Designing a minibinder for an NAD(P)-binding domain-containing protein

The target is an NAD(P)-binding domain-containing protein from Polyphaga, and the sequence used may be just one domain of it.

Target sequence: MEKIVIFGSTGNTGICAVEAGVQKGLNVRAFVRDPTKLPDHLRNSVEVVKGDVLNYTDVHNAIKNVSAVVVVLGTRKDLSATTMLSDGMKNIIKAMTKENVQIVSVCLSAFLFCAPEQVPKIFCKINEDHQREFDVLQESGLNYIAVFPPHISDDKGTTCEVNHGSLPPGGKMVSKHDLGKFLIDSLTQPEHYGKICGIVTKY

Its site combines nonpolar residues on helices (A110, F111, I122, F123) with loops that carry both nonpolar side chains (L79, C114, P120, L167) and polar or charged ones (K77, D78, H151, K172).

Starting binder: MTQSDIIILMAIIDLLQGYEVFREEGEKAVNKFYTKENRKILDRLYVEYQKFKESGDEDEFFENIMAILQ

Computed backbone of the complex, before any changes:
């Protein structure tokens, strides 16, 4: 696995995934709407491709000649009803299938471990799109790693603990650095393929 | 607290940390990301968040924010 594409490369977690890919010695293609939001040191270390995840042609061109895909889509603090996460994921899945790229790690949300009625109303609309995003991923036939992080913290992190199908007990958060590293490392870890991965940083 | 409770608590703290930043940037920033209805809820949660920052009592904070979100 020598070349990967990262969607969501300018988000807080996405930047950490780009960093982890570079540090692992991978050829990283950073898919970005605005290249100026990628830190200078990373911009000079990666292939930068400008595009919109909602534009299929942009997504398809970005997926050509890669071995794996990383998806870290988000709306930051915008909690409004949206289909951007699921529509973006549909474009990515369609392009991956067409290019015969089978491996994808996806940053989703630990709210997907909660019963829908437990989720506070203020989060319901964004969580509904995360659920649609996971549903299309699950139905895709790809070798996916579906990562369900809790609160993502800005600290340096340490090491992470990963459970299949639940969060590790007693954990509250995951460092963006540990999460970014796992999104990259899991691409070559078949024990995580087709799994829901709950992840926390061990403090 | 249950694992779901902890997921909810930490999501609310993250949301309120962001809300605090946008409040400091001004009304235009707040209006960009939050509906009028959500802002009313966030203002009430923000009062409890300030108390929590002083007390450190997660259980009390969680009980109070869930009462607001109900």

The binder has 70 residues, so every higher residue number belongs to the target. Its helix 1 makes most of the starting contacts. Nothing here is measured: the structures are models, and each verdict on binding comes from a computed rating of the interface. Each design is made from, and compared with, the best so far, called the template.

Q: What does S4→V + N31→K do to the starting binder?

A: Computed binding goes up, and this design becomes the template. On helix 1, S4 hydrogen-bonds to target Q118, whereas the nonpolar valine rests against both Q118 and C114. On helix 2, N31 has no lasting partner, but the longer lysine hydrogen-bonds to the backbone of target R76. Binder K32 and F33 also gain contacts along that loop, while F22, N38 and L42 lose some. Either substitution could supply the gain.

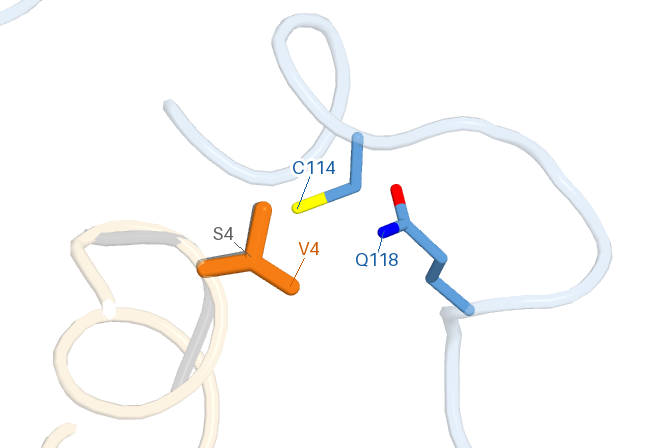
S4→V beside target C114 and Q118, with the old side chain gray, the new one orange and target residues blue. These views use one predicted model apiece and draw its polar contacts as dashes; the text counts only contacts that most of the models share.

Q: How does Q3→S + F33→I fare?

A: It ranks far worse. In the template, Q3 lies against target L167 and hydrogen-bonds to its backbone, while F33 meets target D78, L79 and I122. Serine may be too short to keep that bond, but the variant cannot be placed reliably, so the cause stays open.

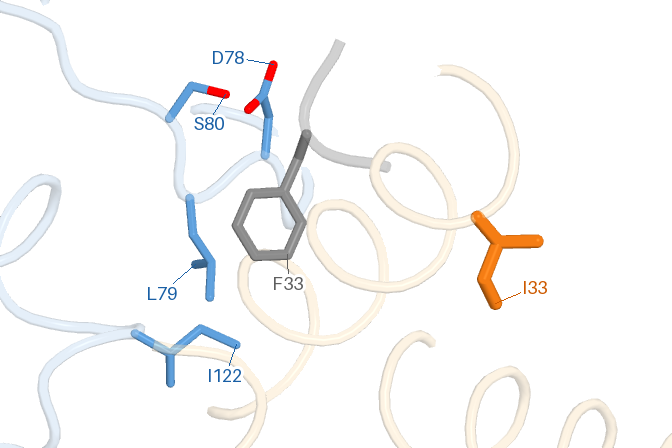
F33→I laid onto the template's pose, near target D78, L79, S80 and I122.

Q: What follows from I7→V + L42→W?

A: Computed binding goes down. Binder I7 reaches target A110, F111, C114 and L167; valine, one carbon smaller, keeps only A110 and F111. On helix 3, tryptophan settles against target I122, which L42 merely grazes, while binder Q3 loses its hydrogen bond. Poorer filling at position 7 may outweigh the added contact.

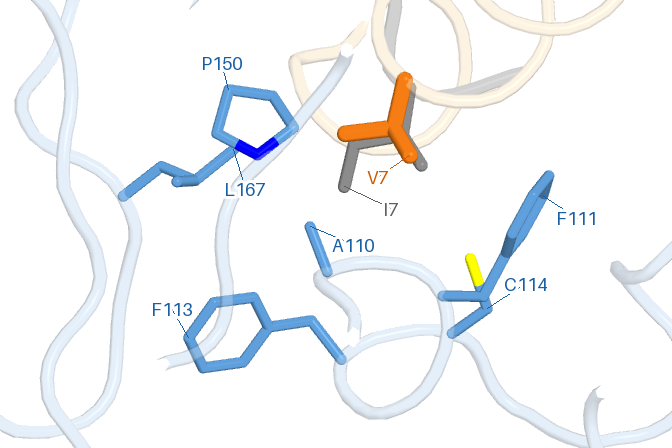
I7→V among target A110, F111, C114 and L167.

Q: How does D14→L + L42→V compare?

A: It is far inferior by the score. D14, on helix 1, forms a salt bridge and a backbone hydrogen bond with target K77, and also hydrogen-bonds to target H151. Leucine's side chain offers neither charge nor hydrogen bonding. With no dependable model this is an inference, but that loss seems a likelier cause than trimming the marginal L42.

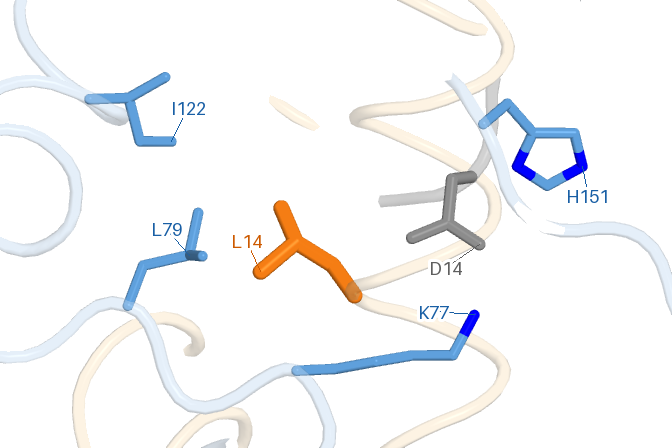
D14→L overlaid on the template's pose, with target K77, L79, I122 and H151.

Q: What is the effect of A11→L + M66→E?

A: The pair is predicted to impair binding. A11, on helix 1, sits against target F111 and F123. Leucine adds target H151, yet binder I7 loses target A110 and C114, and Q3's hydrogen bond moves from target L167 to P168. The extra bulk may nudge the helix aside. On helix 4, glutamate gives up M66's faint contact with target P120, which could also matter.

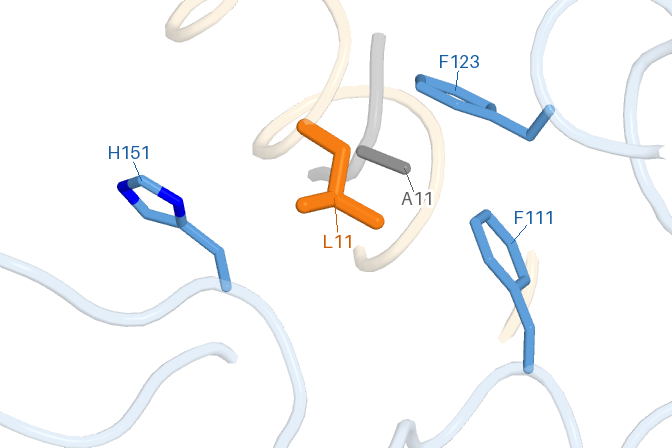
A11→L next to target F111, F123 and H151.

Q: Where does I12→M + D14→Y rank?

A: It ranks much worse, with no trustworthy placement on the target. Methionine replaces a branched side chain resting on target F123, and bulky, neutral tyrosine cannot reproduce D14's salt bridge with target K77. The lost charge is again a suspect, though it is not isolated.

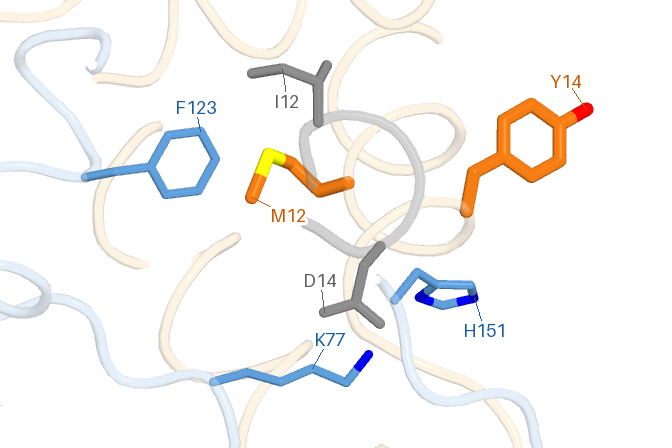
D14→Y and I12→M laid onto the template's pose, near target K77, F123 and H151.

Q: What happens with F33→N + E58→K?

A: The design is inferior by the score. Asparagine stays against target D78 and L79 and hydrogen-bonds to the backbone of K77 and L79, though it lets go of I122. On helix 4, E58's salt bridge with target K172 gives way to neighboring positive charges. That repulsion plausibly costs more than the new bonds return.

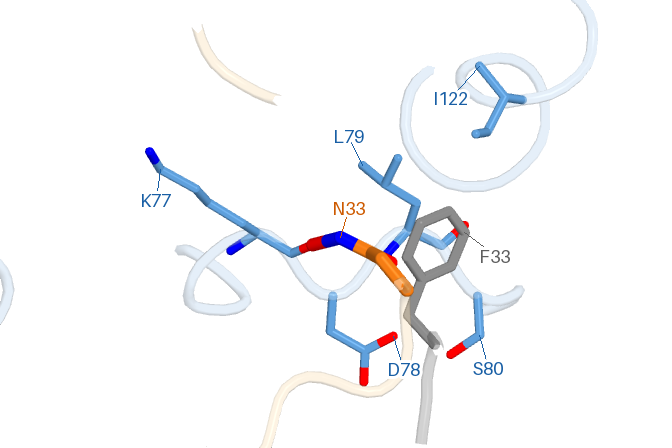
F33→N beside target K77, D78, L79 and I122.

Q: What about L15→F + K32→S?

A: Computed binding goes down sharply. On helix 1, phenylalanine touches the same target residues as L15: L79, I122 and F123. The short serine loses K32's contacts with target D78 and S80, and binder F33 parts from I122. A looser hold on the loop or crowding by the ring may contribute, but the contacts do not fully explain so large a drop.

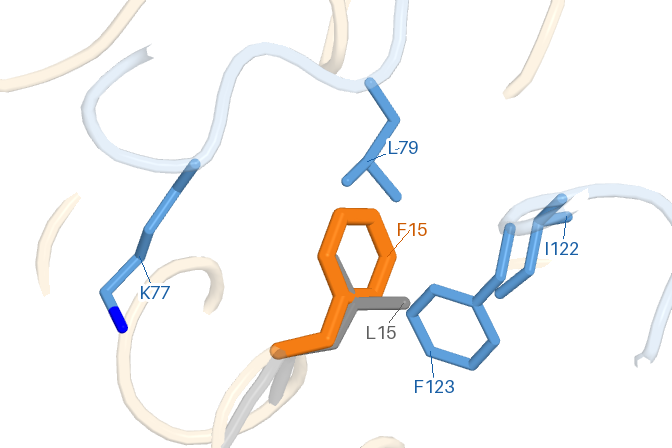
L15→F among target K77, L79, I122 and F123.

Q: How does I8→L + D14→R turn out?

A: It is predicted to impair binding severely. Leucine keeps I8's contact with target P120 and adds F111. Arginine still lies against target H151, but D14's salt bridge and hydrogen bonds are gone, and a positive side chain replaces the partner of target K77. This suggests that contact alone cannot replace the acid's pairing.

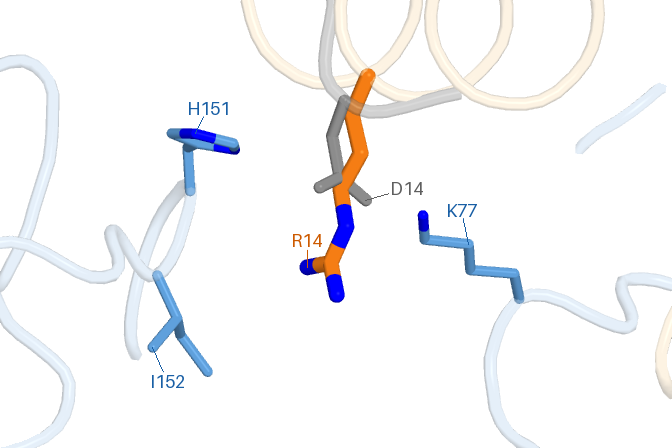
D14→R with target K77, H151 and I152.

Q: What does D14→H + F33→L change?

A: It ranks far worse, and its position on the target is uncertain. Histidine can hydrogen-bond but lacks the negative charge that pairs with target K77. Leucine also alters the surface offered to target D78, L79 and I122, so the loss cannot be assigned to position 14 alone.

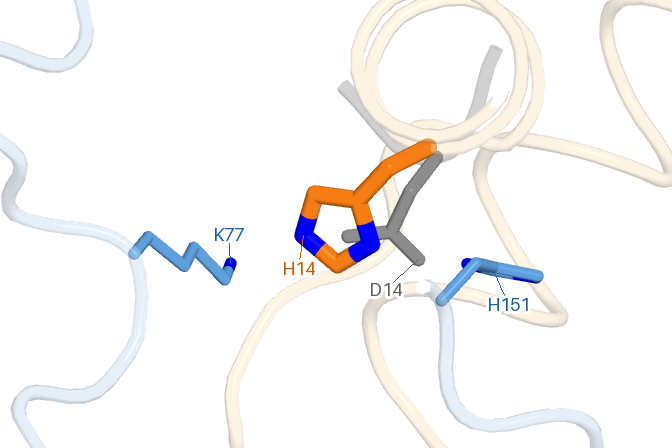
D14→H superimposed on the template's pose, beside target K77 and H151.

Q: How does Q3→W + F33→S perform?

A: Computed binding goes down. Despite its size, tryptophan finds no stable contact, giving up Q3's hold on target L167. Serine hydrogen-bonds to the backbone of target K77 and D78 but leaves L79 and I122. Binder I7 and M10 also lose target C114 and K172, respectively, so helix 1 may be less well seated.

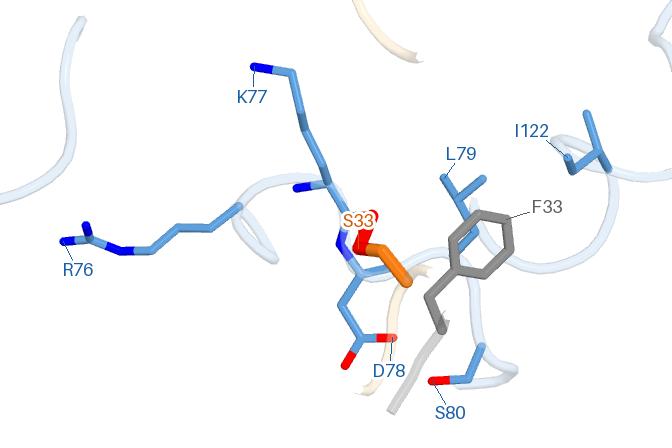
F33→S near target R76, K77, D78, L79 and I122.

Q: What comes of I6→L + K32→Y?

A: The design is greatly inferior by the score. In the template, I6 leans on target K172, and K32 on target D78 and S80. Leucine branches differently, while tyrosine removes a positive charge near an acid. Either might disturb the fit, but no reliable structure shows how.

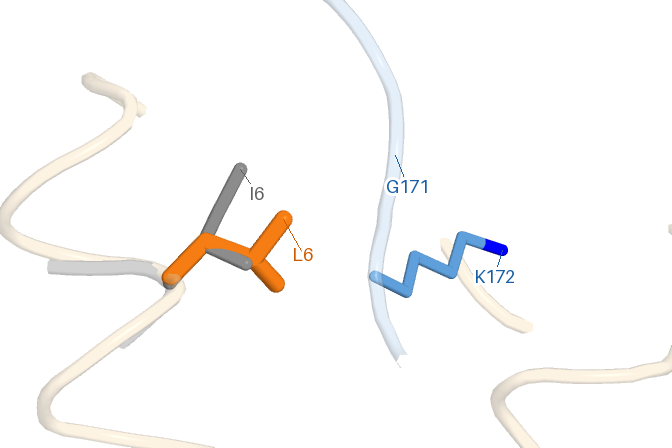
I6→L laid onto the template's pose, with target G171 and K172.

Q: How does I7→R + A11→V compare?

A: It ranks much worse. Arginine leaves the nonpolar patch of target A110, F111 and C114, lying instead along L167 and K172 and hydrogen-bonding to the backbone of P168 and G171. Valine adds target H151, as leucine does at that position. The binder shifts and Q3 loses target L167, suggesting that charge at 7, bulk at 11, or both unseat helix 1.

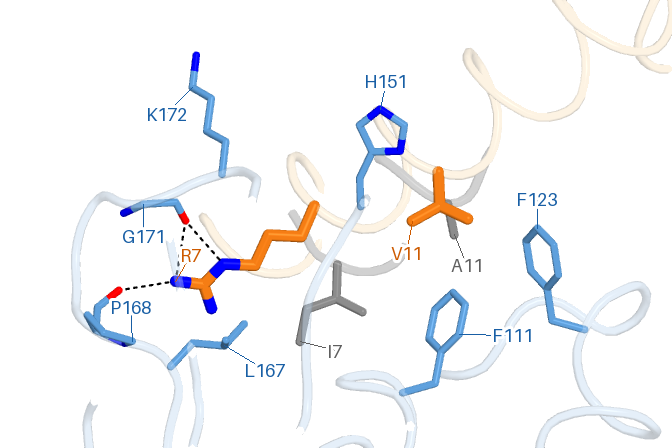
I7→R and A11→V with target F111, F123, H151, L167, P168, G171 and K172.

Q: What happens with F33→Q + N38→D?

A: The pair is predicted to improve binding, and the design becomes the template. Glutamine only brushes target R76, K77 and D78, giving up the ring's packing, and binder K32 loses its contacts. On helix 3, aspartate meets target L79 where N38 has no lasting partner, and binder Y34 joins it there. A rearrangement around L79 may explain the gain, though neither substitution can take sole credit.

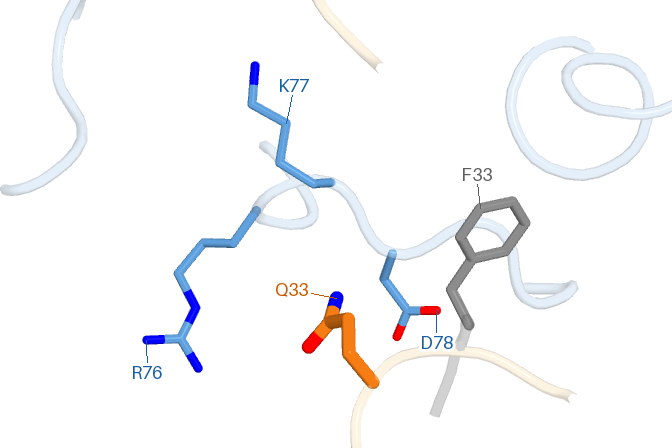
F33→Q near target R76, K77 and D78, with the old binder laid onto the new pose.

Q: What is the effect of V21→E + Y34→W?

A: Computed binding is about level, so the template stays. Position 21, on helix 1, has no persistent target contact before or after. In the binder's loop, tryptophan keeps Y34's contact with target L79 and adds a hydrogen bond to the backbone of K77, without evident net benefit.

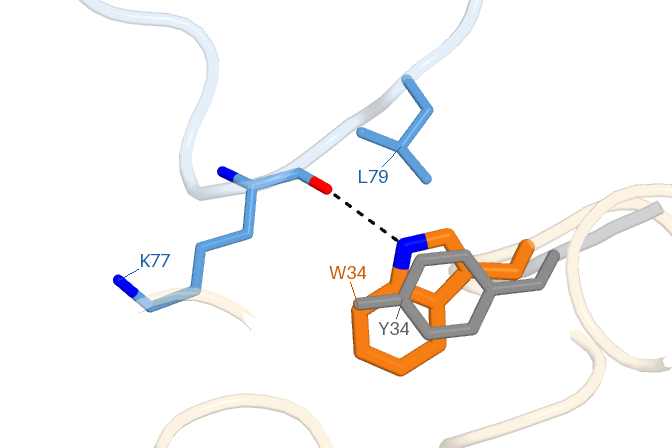
Y34→W beside target K77 and L79.

Q: Where does I41→L + E58→N rank?

A: It ranks worse. On helix 3, leucine makes fuller contact with target I122 than I41 does. Neutral asparagine, however, loses E58's salt bridge and scarcely reaches target K172, which binder M10 also leaves. As with E58→K, the lost charge pair is the likelier cause.

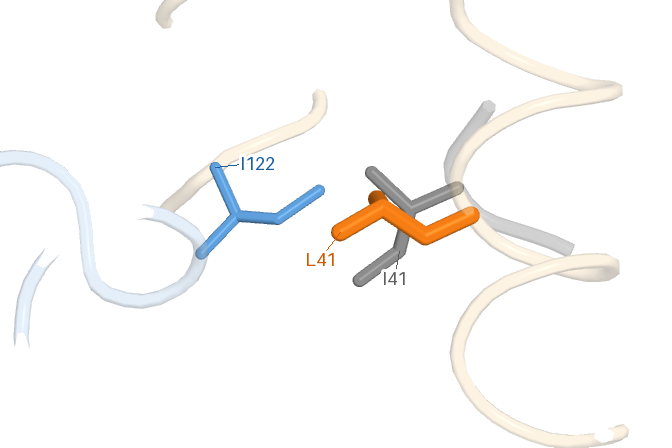
I41→L next to target I122.

The best design overall carries S4→V + N31→K + F33→Q + N38→D. It ranks better than the start, and its interface is predicted with confidence.

Final binder: MTQVDIIILMAIIDLLQGYEVFREEGEKAVKKQYTKEDRKILDRLYVEYQKFKESGDEDEFFENIMAILQ

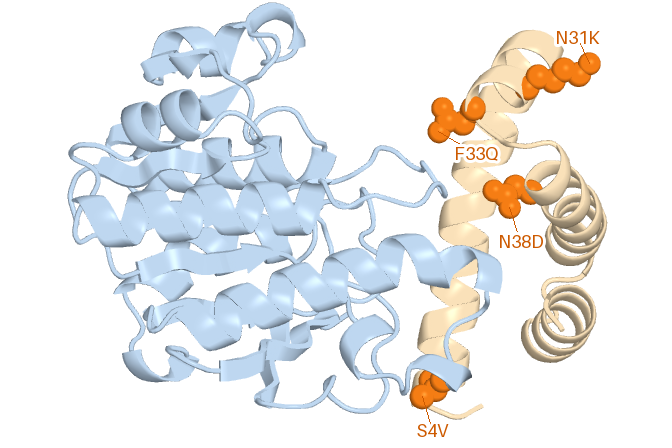
The whole final complex, with the target pale blue, the binder pale orange and side chains that differ from the start as orange spheres.

The predictions favor a binder whose helix 1 carries the interface with closely fitted nonpolar side chains: V4 at target C114, I7 between F111 and L167, a small A11 against F111 and F123, and L15 at L79 and F123. They also favor keeping the polar partners: binder Q3 for the backbone of target L167, an acid at 58 for target K172, and especially D14 for target K77, since every design replacing it ranks far worse.

There is more freedom near target L79, where Q33 together with D38 is favored and position 34 appears to accept tyrosine or tryptophan. Because substitutions come in pairs, these preferences remain inferences. The predictions argue against shrinking or charging position 7, enlarging 11 or 15, and neutralizing or reversing the acids at 14 and 58.